# Reading a nanobody's grip on a replication protein

The target is a replication protein from Rhizobiaceae, and the binder is a nanobody.

Target sequence: MREFAKVTPQTWRDKRFKGLSSSDARLAYLYCVASEHQNSSGVCRLPSLYACADLAWTNERYMAALAEVVAAGLIVHDPDTDELYCVGWYGINPAMNPSHGQFIERRISEIESDFIREAVETEFLQSQEEREARRQRKPTNVHPLNAAPDRLLETGYLKRGQS

Starting nanobody: DVQLVESGGGLVHPGGSLRLSCAASGRITRHYVMGWFRQAPGKDREFVAAIELASDGTYYADSVQGRFTISRDNDKNSVYLQMNSLKPEDTAVYYCAAIDWRRRIRGSEDYEYWGRGTQVTVSS

Co-folded model of the target and the binder:
Amino acid sequence: MREFAKVTPQTWRDKRFKGLSSSDARLAYLYCVASEHQNSSGVCRLPSLYACADLAWTNERYMAALAEVVAAGLIVHDPDTDELYCVGWYGINPAMNPSHGQFIERRISEIESDFIREAVETEFLQSQEEREARRQRKPTNVHPLNAAPDRLLETGYLKRGQS
Amino acid sequence: DVQLVESGGGLVHPGGSLRLSCAASGRITRHYVMGWFRQAPGKDREFVAAIELASDGTYYADSVQGRFTISRDNDKNSVYLQMNSLKPEDTAVYYCAAIDWRRRIRGSEDYEYWGRGTQVTVSS
């Protein structure tokens, strides 16, 4: 269970975040990052009424704030499934270890929206490739073991449409 | 890369209507959110309306909700903004924008594209 969420100093320098014209939009973005409904994958199902209850806002107020955040490209949103994804999640919240990576893979498989799943998979795969490249840049004398392949890179979660 | 060309601006009386068009010349994929922003003299540029191309979800600033409608033409690579019940405070330069959230995810600095803008003036 998540006890807190990360908001890094780089958030305040992000041109898309700084370009938000309303305080409500900034707060709505931070709410989507930190809400109880968010998890380790950066994607969650967040119907507007949940957000309204948590923020103590009218639906009109929340939807206007969300609209600005989506238009800024900070969040990818599917109004048919009520799913949203915080763009850039894995730059701040990479998988901590292989077990955490498997949990994230399971969450990705549960995403109903095809384009939300594509966005999450794209960034997660990039994050995993960057971590693997960093590990190989400082090799040891131990040969790589192929007994535990990367499930998302080799299992098809990131290749959606094959099963 | 994408180039965006706006058209349809002009002078109109309060209560009137205008339709803005934004034609894209380049590959537009479902990874784009496209929309309209406006800038009045002496003010910061502000969000007006957007459409998420993957879902066709539409999004509006509170100040234009119910008066403006964003739409797309799947065949012509174009986005439109129908502006009804225009008010003097709608007077601004209107910019079409396209943001490629996939390029942003991949860390590209080249993920947003803007048109040159079209003037909308609402005066009595």
């Amino acid at each position: 269970m998540r006890e807190f969420a990360k908001v890094t100093p780089q958030t305040w320098r992000d041109k898309r975040f700084k370009g938000l014209s309303s305080s409500d939009a900034r707060l709505a973005y931070l709410y989507c990052v930190a809400s109880e409904h968010q998890n380790s994958s950066g994607v969650c199902r967040l119907p507007s009424l949940y957000a309204c209850a948590d923020l103590a806002w009218t639906n009109e107020r929340y939807m206007a704030a969300l609209a600005e955040v989506v238009a800024a490209g900070l969040i990818v949103h599917d109004p048919d499934t009520d799913e949203l994804y915080c763009v850039g999640w894995y730059g701040i919240n990479p998988a901590m270890n292989p077990s955490h990576g498997q949990f994230i893979e399971r969450r990705i498989s549960e995403i109903e929206s095809d384009f939300i799943r594509e966005a999450v998979e794209t960034e997660f795969l990039q994050s995993q490739e960057e971590r693997e490249a960093r590990r190989q840049r400082k090799p040891t004398n131990v040969h790589p073991l192929n007994a535990a392949p990367d499930r998302l890179l080799e299992t098809g979660y990131l290749k959606r449409g094959q099963s | 890369d994408v180039q965006l060309v706006e058209s349809g601006g002009g002078l109109v009386h309060p209560g009137g209507s205008l339709r803005l068009s934004c034609a894209a010349s380049g590959r537009i994929t479902r990874h784009y959110v496209m929309g309209w922003f406006r800038q009045a003299p002496g003010k910061d540029r502000e969000f007006v309306a957007a459409i998420e191309l993957a879902s066709d979800g539409t999004y509006y600033a509170d100040s234009v909700q119910g008066r403006f409608t964003i739409s797309r033409d799947n065949d012509k690579n174009s986005v439109y903004l129908q502006m009804n019940s225009l008010k003097p405070e709608d007077t601004a330069v209107y910019y079409c924008a396209a943001i490629d959230w996939r390029r942003r995810i991949r860390g590209s600095e080249d993920y947003e594209y803007w048109g040159r803008g079209t003037q909308v003036t609402v005066s009595s």

Every structure and every binding outcome described here was computed, not measured in a lab.

## CDR2 and its CDR3 neighbours

Q: True or false: S55R + G57W + Y59F makes the nanobody a weaker binder of the target than the parent sequence, which here is the starting design.

A: True, it is predicted to become much weaker, so the parent stays. All three positions are in CDR2. In the parent, the binder's Ser55 rests against the target's Phe115, its Gly57 just grazes Pro79, and its Tyr59 lies over Ala67, Val70 and His77 while hydrogen-bonding to His77. With the mutations, the model can't settle on a reliable placement. Y59F removes the hydroxyl that a tyrosine can use for hydrogen bonding, while the other two add a lot of bulk. Any of these could plausibly hurt, and the round can't say which does.

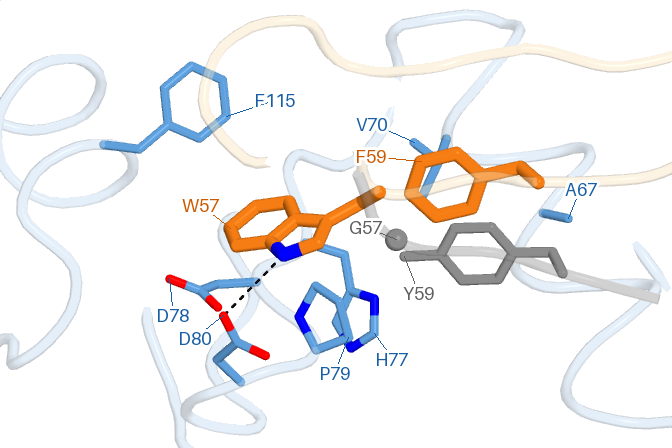
Y59F and G57W, with the old side chains in gray, the new ones in orange and target residues including Ala67, Val70, His77, Pro79 and Phe115 in blue. In every panel, a dashed line is a polar contact in that particular model; the text counts only contacts that most of the models share.

Q: If it isn't too much trouble, could you let me know whether S55F alone is likely to hurt the interaction with the target?

A: Yes, it likely hurts it a great deal, and the parent sequence is kept. The binder's Ser55 is a small CDR2 residue packed against the target's Phe115. Putting a second phenylalanine there might look like an easy aromatic match, yet the modelled complex loses its dependable pose. The likely reason is size: a surface that accepts serine may have no room for a large ring.

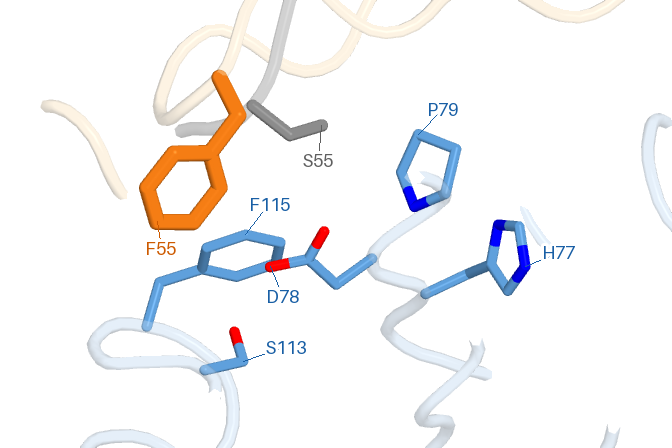
S55F laid onto the parent's pose, with the target's His77, Asp78, Pro79, Ser113 and Phe115.

Q: Is Y59V + R102Q + I105Y likely to make the binder stickier toward the target?

A: No, likely far less sticky, and the parent sequence carries on. In the parent, CDR2's Tyr59 packs on the target's Ala67, Val70 and His77 and hydrogen-bonds to His77. In CDR3, the binder's Arg102 forms a salt bridge with Glu118, and Ile105 packs on Val87, Ala119, Thr122 and Glu123 while its backbone hydrogen-bonds to Gln126. None of this can be traced confidently in the variant. Valine can't replace tyrosine's side-chain hydrogen bond, and glutamine has no charge to offer Glu118, so both losses may contribute. The effect of I105Y can't be separated from them.

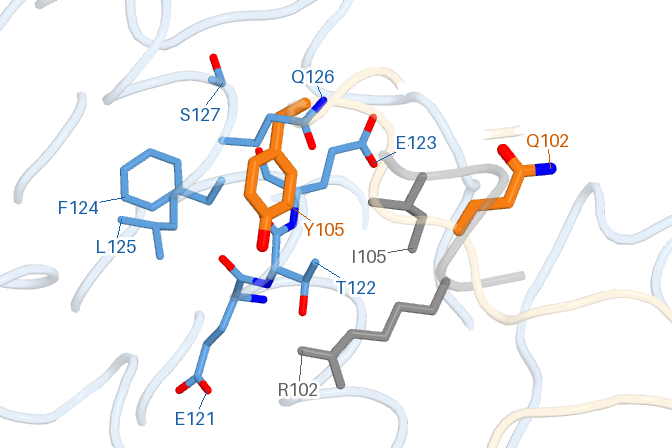
I105Y and R102Q laid onto the parent's pose, with target residues from Glu121 to Ser127.

Q: True or false: E52T + A54P + I99L makes the binder a weaker binder of the target.

A: True, it is predicted to become weaker, though the drop is less severe than in the earlier rounds. The parent is unchanged. The binder's Glu52, in CDR2, packs on the target's Val70 and His77, and its side chain hydrogen-bonds to the backbone of His77. Thr52 only brushes Val70. Pro54 keeps the contact with Phe115 that Ala54 had, while Leu99 in CDR3 touches Ala71, Ala72 and Gly73 lightly where Ile99 packed on Ala72. Nearby, the binder's Glu112 loses its salt bridge with Arg16, and Tyr111 trades packing on Arg16 for a hydrogen bond to it. Threonine is shorter than glutamate and uncharged, which may explain the lost hydrogen bond, but the overall decline belongs to the three mutations together.

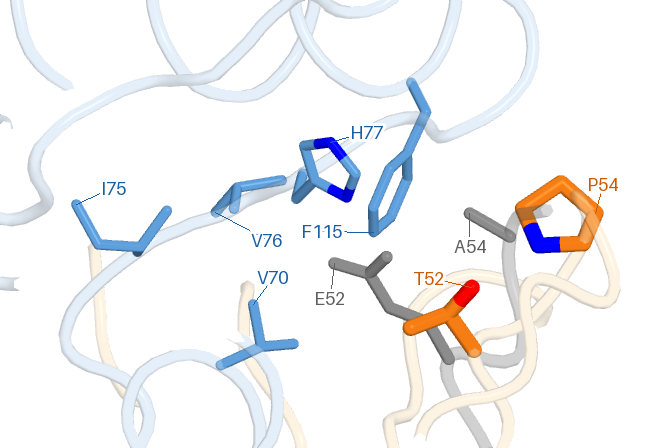
E52T and A54P, with the target's Val70, Ile75, Val76, His77 and Phe115.

Q: If it isn't too much trouble, could you let me know whether E52I is likely to hurt the interaction with the target?

A: Yes, it likely hurts it badly, so Glu52 remains in the parent sequence. This is a single mutation, so the result speaks directly about position 52. Isoleucine could in principle pack near the target's Val70, but it can't make the side-chain hydrogen bond that Glu52 gives to His77's backbone. The model finds no trustworthy arrangement for the variant. The likely lesson is that this spot needs a polar partner more than extra greasy surface.

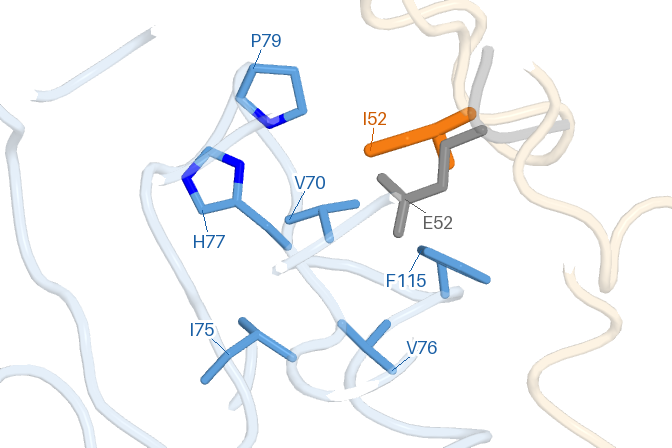
E52I, with the target's Val70, Ile75, Val76, His77, Pro79 and Phe115.

## CDR3 along Arg16, Val87 and Ala119

Q: Is R104L likely to make the binder stickier toward the target?

A: Yes, likely stickier, and R104L becomes part of the parent sequence. The binder's Arg104, in CDR3, has a salt bridge with the target's Asp14, a hydrogen bond to the backbone of Ala72, and packing on Arg16 and Val87. Leu104 gives up both polar links but packs on Arg16, Gly73 and Val87. Elsewhere, the binder's Arg30 gains a salt bridge with Asp114, while Glu112 loses the one with Arg16. A plausible reason for the predicted gain is that leucine suits nonpolar Val87 and no longer places a positive charge beside the target's own Arg16.

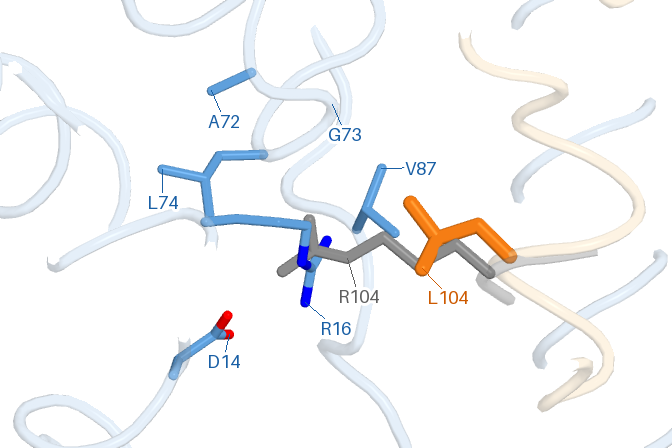
R104L, with the target's Asp14, Arg16, Ala72, Gly73, Leu74 and Val87.

Q: True or false: W101H makes the binder a weaker binder of the target.

A: True, it is predicted to become much weaker, and the parent keeps its tryptophan. The binder's Trp101 sits in CDR3 and packs on the target's Val76 and Ala119, two nonpolar side chains. Histidine is also aromatic, but it is smaller and more polar, so it probably covers that nonpolar patch poorly. The variant's modelled pose isn't firm enough to show any replacement contacts.

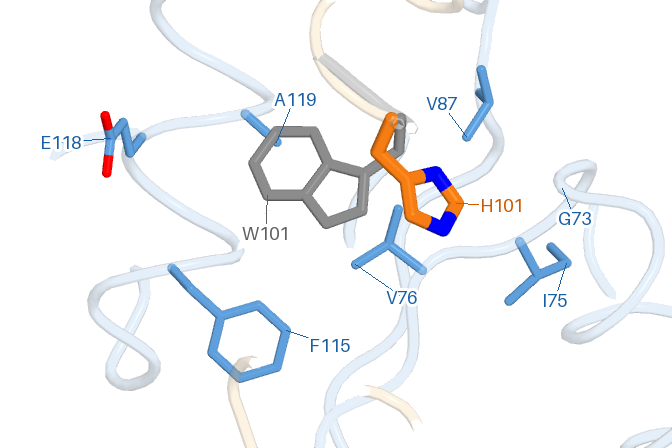
W101H, with target residues including Val76, Val87, Phe115, Glu118 and Ala119.

## Aromatic and charged side chains across the loops

Q: If it isn't too much trouble, could you let me know whether S55Y is likely to hurt the interaction with the target?

A: Yes, it likely hurts it severely, and the parent sequence is retained. Ser55 in the binder's CDR2 still packs on the target's Phe115. Tyrosine brings a hydroxyl that phenylalanine lacks, yet S55Y meets the same predicted fate as S55F, with no dependable placement. Having both results side by side makes bulk, rather than a shortage of polarity, the more likely problem.

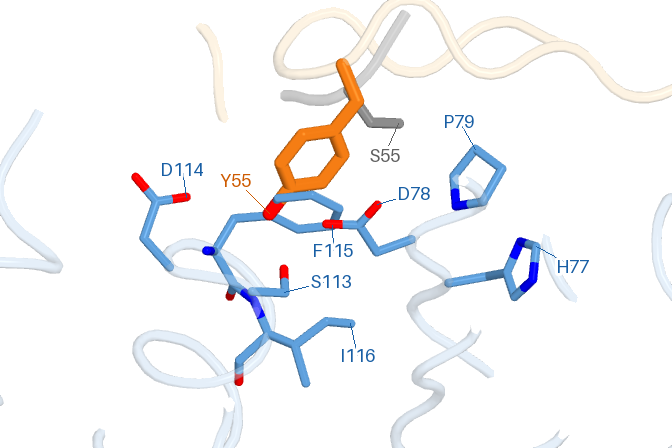
S55Y laid onto the parent's pose, with target residues including His77, Pro79, Asp114 and Phe115.

Q: Is V33F + Y59K + Y111E likely to make the binder stickier toward the target?

A: No, likely much less sticky, so none of the three is carried forward. The binder's Val33, in CDR1, only skims the target's Val70 and Ala71. Tyr59 in CDR2 has its packing on Ala67, Val70 and His77 plus the His77 hydrogen bond. Tyr111 in CDR3 now packs on Lys15 as well as Arg16. The variant has no reliable pose. Lysine lacks the aromatic ring that covers the nonpolar patch at position 59, which may be part of the trouble. Glu111 would bring a negative charge toward two positive residues, but that apparent attraction doesn't rescue the combination.

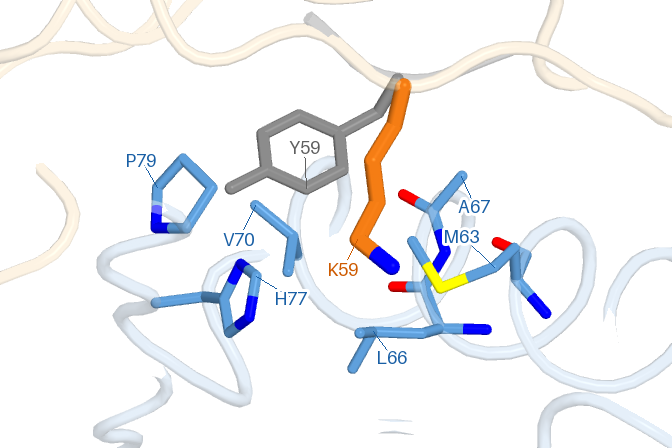
Y59K laid onto the parent's pose, with the target's Met63, Leu66, Ala67, Val70, His77 and Pro79.

Q: True or false: H31Y + W101L + Y111R makes the binder a weaker binder of the target.

A: True, it is predicted to become much weaker, leaving the parent as it was. In the parent, the binder's CDR1 residue His31 packs on and hydrogen-bonds to the target's Glu118. In CDR3, Trp101 covers Val76 and Ala119, and Tyr111 packs on Lys15 and Arg16. The variant can't be placed with confidence. Arg111 would put a positive charge near two others, a likely source of repulsion, while Leu101 is nonpolar but lacks tryptophan's broad ring system. The blame can't be divided among the three.

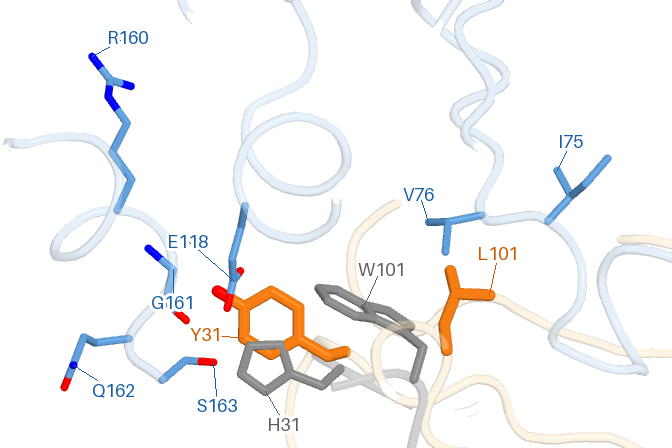
W101L and H31Y laid onto the parent's pose, with target residues including Ile75, Val76, Glu118 and Arg160.

## Gly57 and the far side of CDR3

Q: If it isn't too much trouble, could you let me know whether G57Y + I105V + G107E is likely to hurt the interaction with the target?

A: Yes, it likely hurts it heavily, and the parent sequence stands. Here the new contacts can be read. In CDR2, the binder's Tyr57 packs on the target's Pro79, which Gly57 merely grazed. In CDR3, Val105 packs only on Gln126, whereas Ile105 packs on Ala119, Thr122 and Glu123 and makes a backbone hydrogen bond to Gln126. Glu107 finds no lasting partner, where Gly107 had a faint touch on Gln126. Further away, the binder's Arg30 loses its salt bridge with Asp114, His31 its hydrogen bond to Glu118, and Tyr59 its packing on His77, though Val33 gains packing on Ala71. Valine is smaller than isoleucine, which may account for some of the lost contact at position 105.

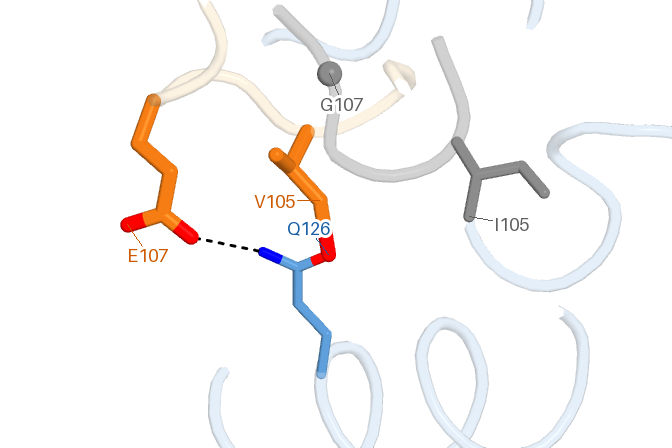
I105V and G107E, with the old binder laid onto the new pose and the target's Gln126.

Q: Is I99L + I105P + R106K likely to make the binder stickier toward the target?

A: No, likely far less sticky, so the parent's CDR3 is left alone. There, the binder's Ile99 packs on the target's Ala72, Ile105 packs on Ala119, Thr122 and Glu123 with its backbone hydrogen bond to Gln126, and Arg106 packs on Thr122. The variant has no firm modelled pose. Proline has no backbone N–H to offer and stiffens the chain, so I105P is a reasonable suspect, though not an isolated one.

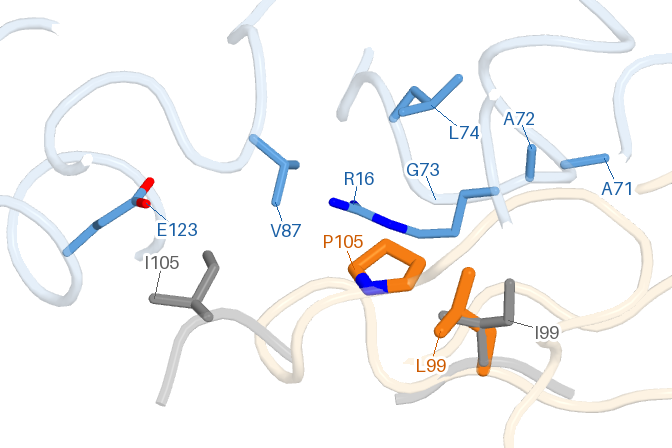
I105P and I99L laid onto the parent's pose, with target residues including Arg16, Ala72, Val87 and Glu123.

Q: True or false: G57V + Y59F + E112W makes the binder a weaker binder of the target.

A: True, it is predicted to become much weaker, and the parent is kept. In CDR2, the binder's Gly57 barely meets the target's Pro79, while Tyr59 packs on Ala67, Val70 and His77 and hydrogen-bonds to His77. In CDR3, Glu112 now has a salt bridge with Lys15. Tryptophan can't form that salt bridge, and phenylalanine can't supply tyrosine's hydroxyl. Either loss could help explain why no convincing pose emerges, but they arrive together.

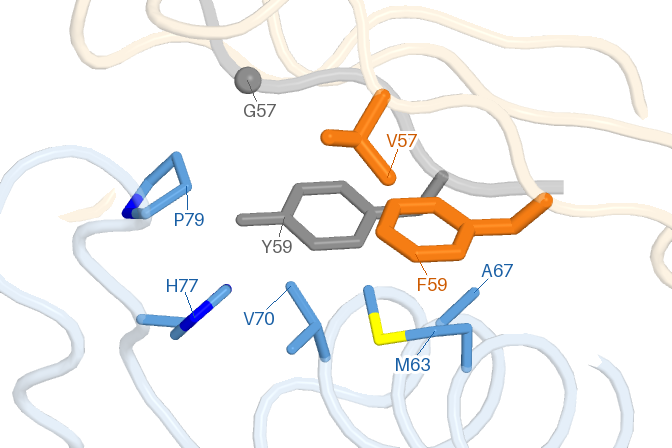
Y59F and G57V, with the target's Met63, Ala67, Val70, His77 and Pro79.

## Val33 in CDR1

Q: If it isn't too much trouble, could you let me know whether V33A is likely to hurt the interaction with the target?

A: Yes, it likely hurts it greatly, and Val33 stays in the parent sequence. This is a surprisingly large predicted effect for so small a change. The binder's Val33 has only a light touch on the target's Val70 and Ala71, so the contacts alone don't explain it. Alanine is smaller and may leave a gap, but that is a guess.

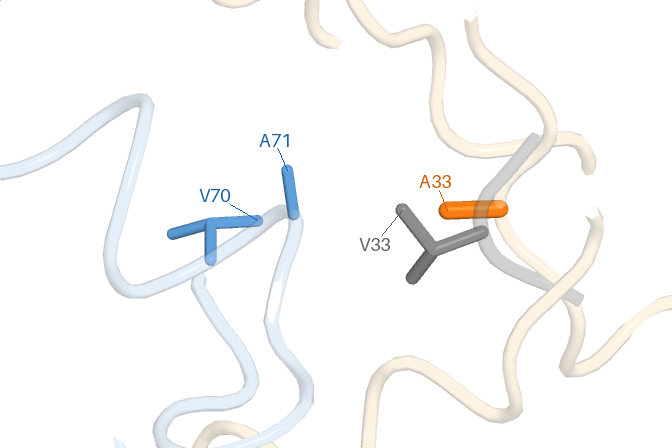
V33A laid onto the parent's pose, with the target's Val70 and Ala71.

Q: Is V33I likely to make the binder stickier toward the target?

A: No, likely much less sticky, so the parent sequence is again unchanged. Isoleucine is nonpolar like valine and only slightly larger, yet the model loses its confident placement here too. Taken with V33A, this hints at a position that is sensitive to size in both directions. Again, the parent's faint contacts with the target's Val70 and Ala71 don't account for so large a drop.

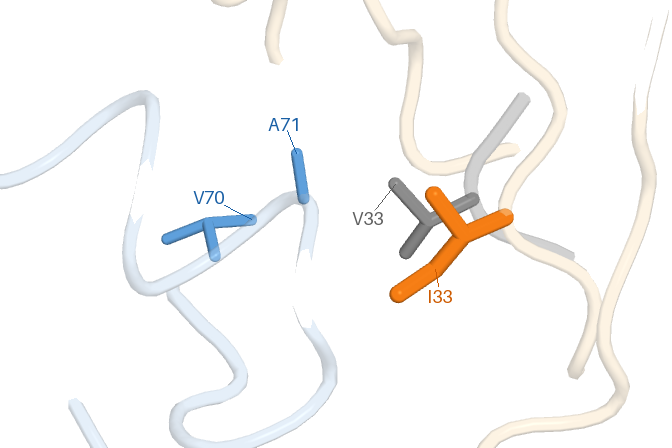
V33I, with the target's Val70 and Ala71.

## Glu52, the CDR3 tip and Tyr59

Q: True or false: E52D makes the binder a weaker binder of the target.

A: True, it is predicted to become much weaker, and the parent keeps Glu52. Aspartate has the same negative charge as glutamate but a shorter side chain. In the parent, the binder's Glu52 packs on the target's Val70 and His77 and hydrogen-bonds to His77's backbone. No reliable pose survives the mutation, which suggests that charge alone isn't enough and that reach matters as well.

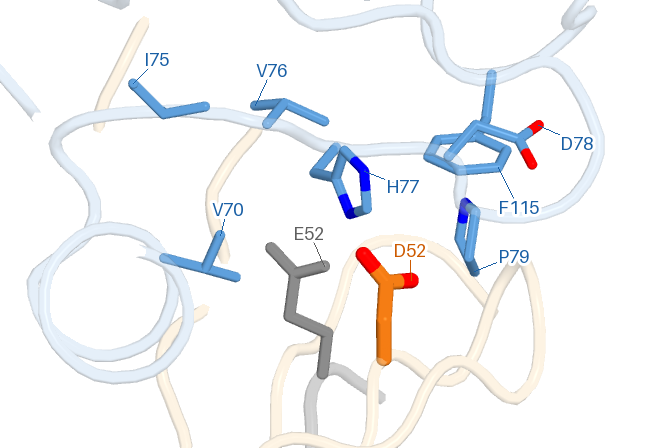
E52D, with target residues including Val70, Val76, His77, Pro79 and Phe115.

Q: If it isn't too much trouble, could you let me know whether R30S + L104I + R106L is likely to hurt the interaction with the target?

A: No, it should actually help, and all three mutations join the parent sequence. In CDR1, the binder's Ser30 has no lasting contact, so Arg30's salt bridge with the target's Asp114 is gone. In CDR3, Ile104 keeps Leu104's packing on Arg16, Gly73 and Val87, and Leu106 lightly touches Thr122 and Gln126 where Arg106 packed on Thr122. These contacts don't explain the predicted gain, and the round can't assign it to one mutation. It does suggest that neither arginine is essential.

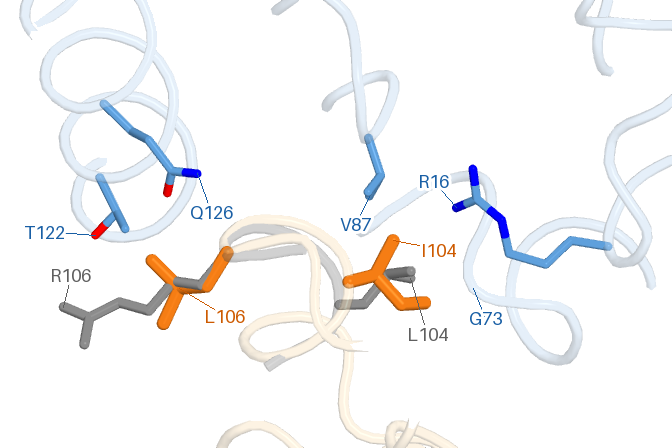
L104I and R106L, with the target's Arg16, Gly73, Val87, Thr122 and Gln126.

Q: Is Y59D likely to make the binder stickier toward the target?

A: No, likely far less sticky, so the parent sequence keeps Tyr59. This mutation stands alone, unlike the earlier ones at this CDR2 position. The binder's Tyr59 packs on the target's Ala67, Val70 and His77 and hydrogen-bonds to His77. Aspartate is small and charged, a poor substitute for an aromatic ring over alanine and valine, and the modelled complex has no dependable pose.

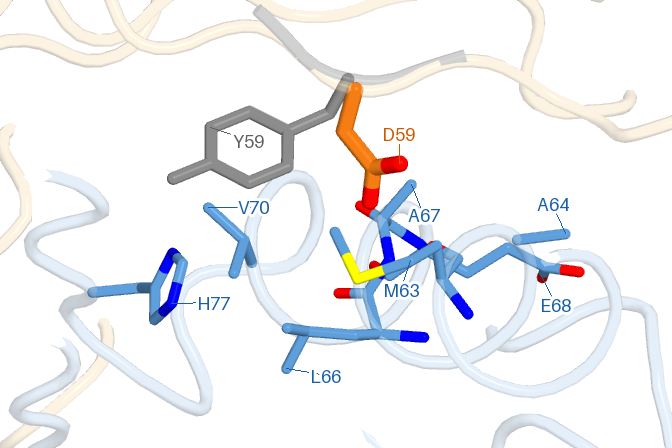
Y59D laid onto the parent's pose, with target residues including Ala67, Glu68, Val70 and His77.

## The best design and what this target wants

The best design overall is the parent sequence as it now stands, with R30S, R104I and R106L relative to the start. It is predicted to bind far better than the starting nanobody.

Final nanobody: DVQLVESGGGLVHPGGSLRLSCAASGRITSHYVMGWFRQAPGKDREFVAAIELASDGTYYADSVQGRFTISRDNDKNSVYLQMNSLKPEDTAVYYCAAIDWRRIILGSEDYEYWGRGTQVTVSS

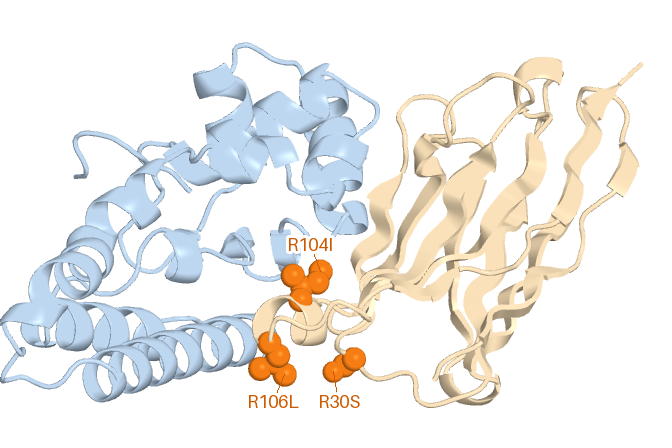
The whole final complex, with the target in pale blue, the binder in pale orange and the side chains that differ from the start as orange spheres.

The predictions favor a binder that keeps a long, acidic glutamate at position 52 to reach the backbone of the target's His77. Isoleucine and aspartate each fail there alone. At position 59 they favor tyrosine, which combines an aromatic surface with a hydrogen bond to His77. Aspartate fails alone, while phenylalanine, valine and lysine fail only in company.

Beside the target's Phe115, position 55 should stay small, since both phenylalanine and tyrosine are predicted to do great harm. Position 33 favors valine, for reasons the contacts leave open. Position 101 favors tryptophan over the target's Val76 and Ala119.

Position 104 favors a nonpolar side chain near the target's Val87 and Arg16. Leucine improves on arginine by itself, and isoleucine is at least compatible with a further gain. Isoleucine at 105 looks worth keeping, though its replacements were never tried alone.

The same caution covers the charged and polar contacts. His31 and Arg102 meet the target's Glu118, and Glu112 pairs with Lys15, beside Tyr111's packing on Lys15 and Arg16. Keeping them is the safer choice, but no single mutation proves their worth. Arginines at 30 and 106 appear dispensable, at least when replaced together with the change at 104. Above all, the predictions advise against adding bulk at position 55, or trading away Glu52 or Tyr59, in the hope of gaining surface.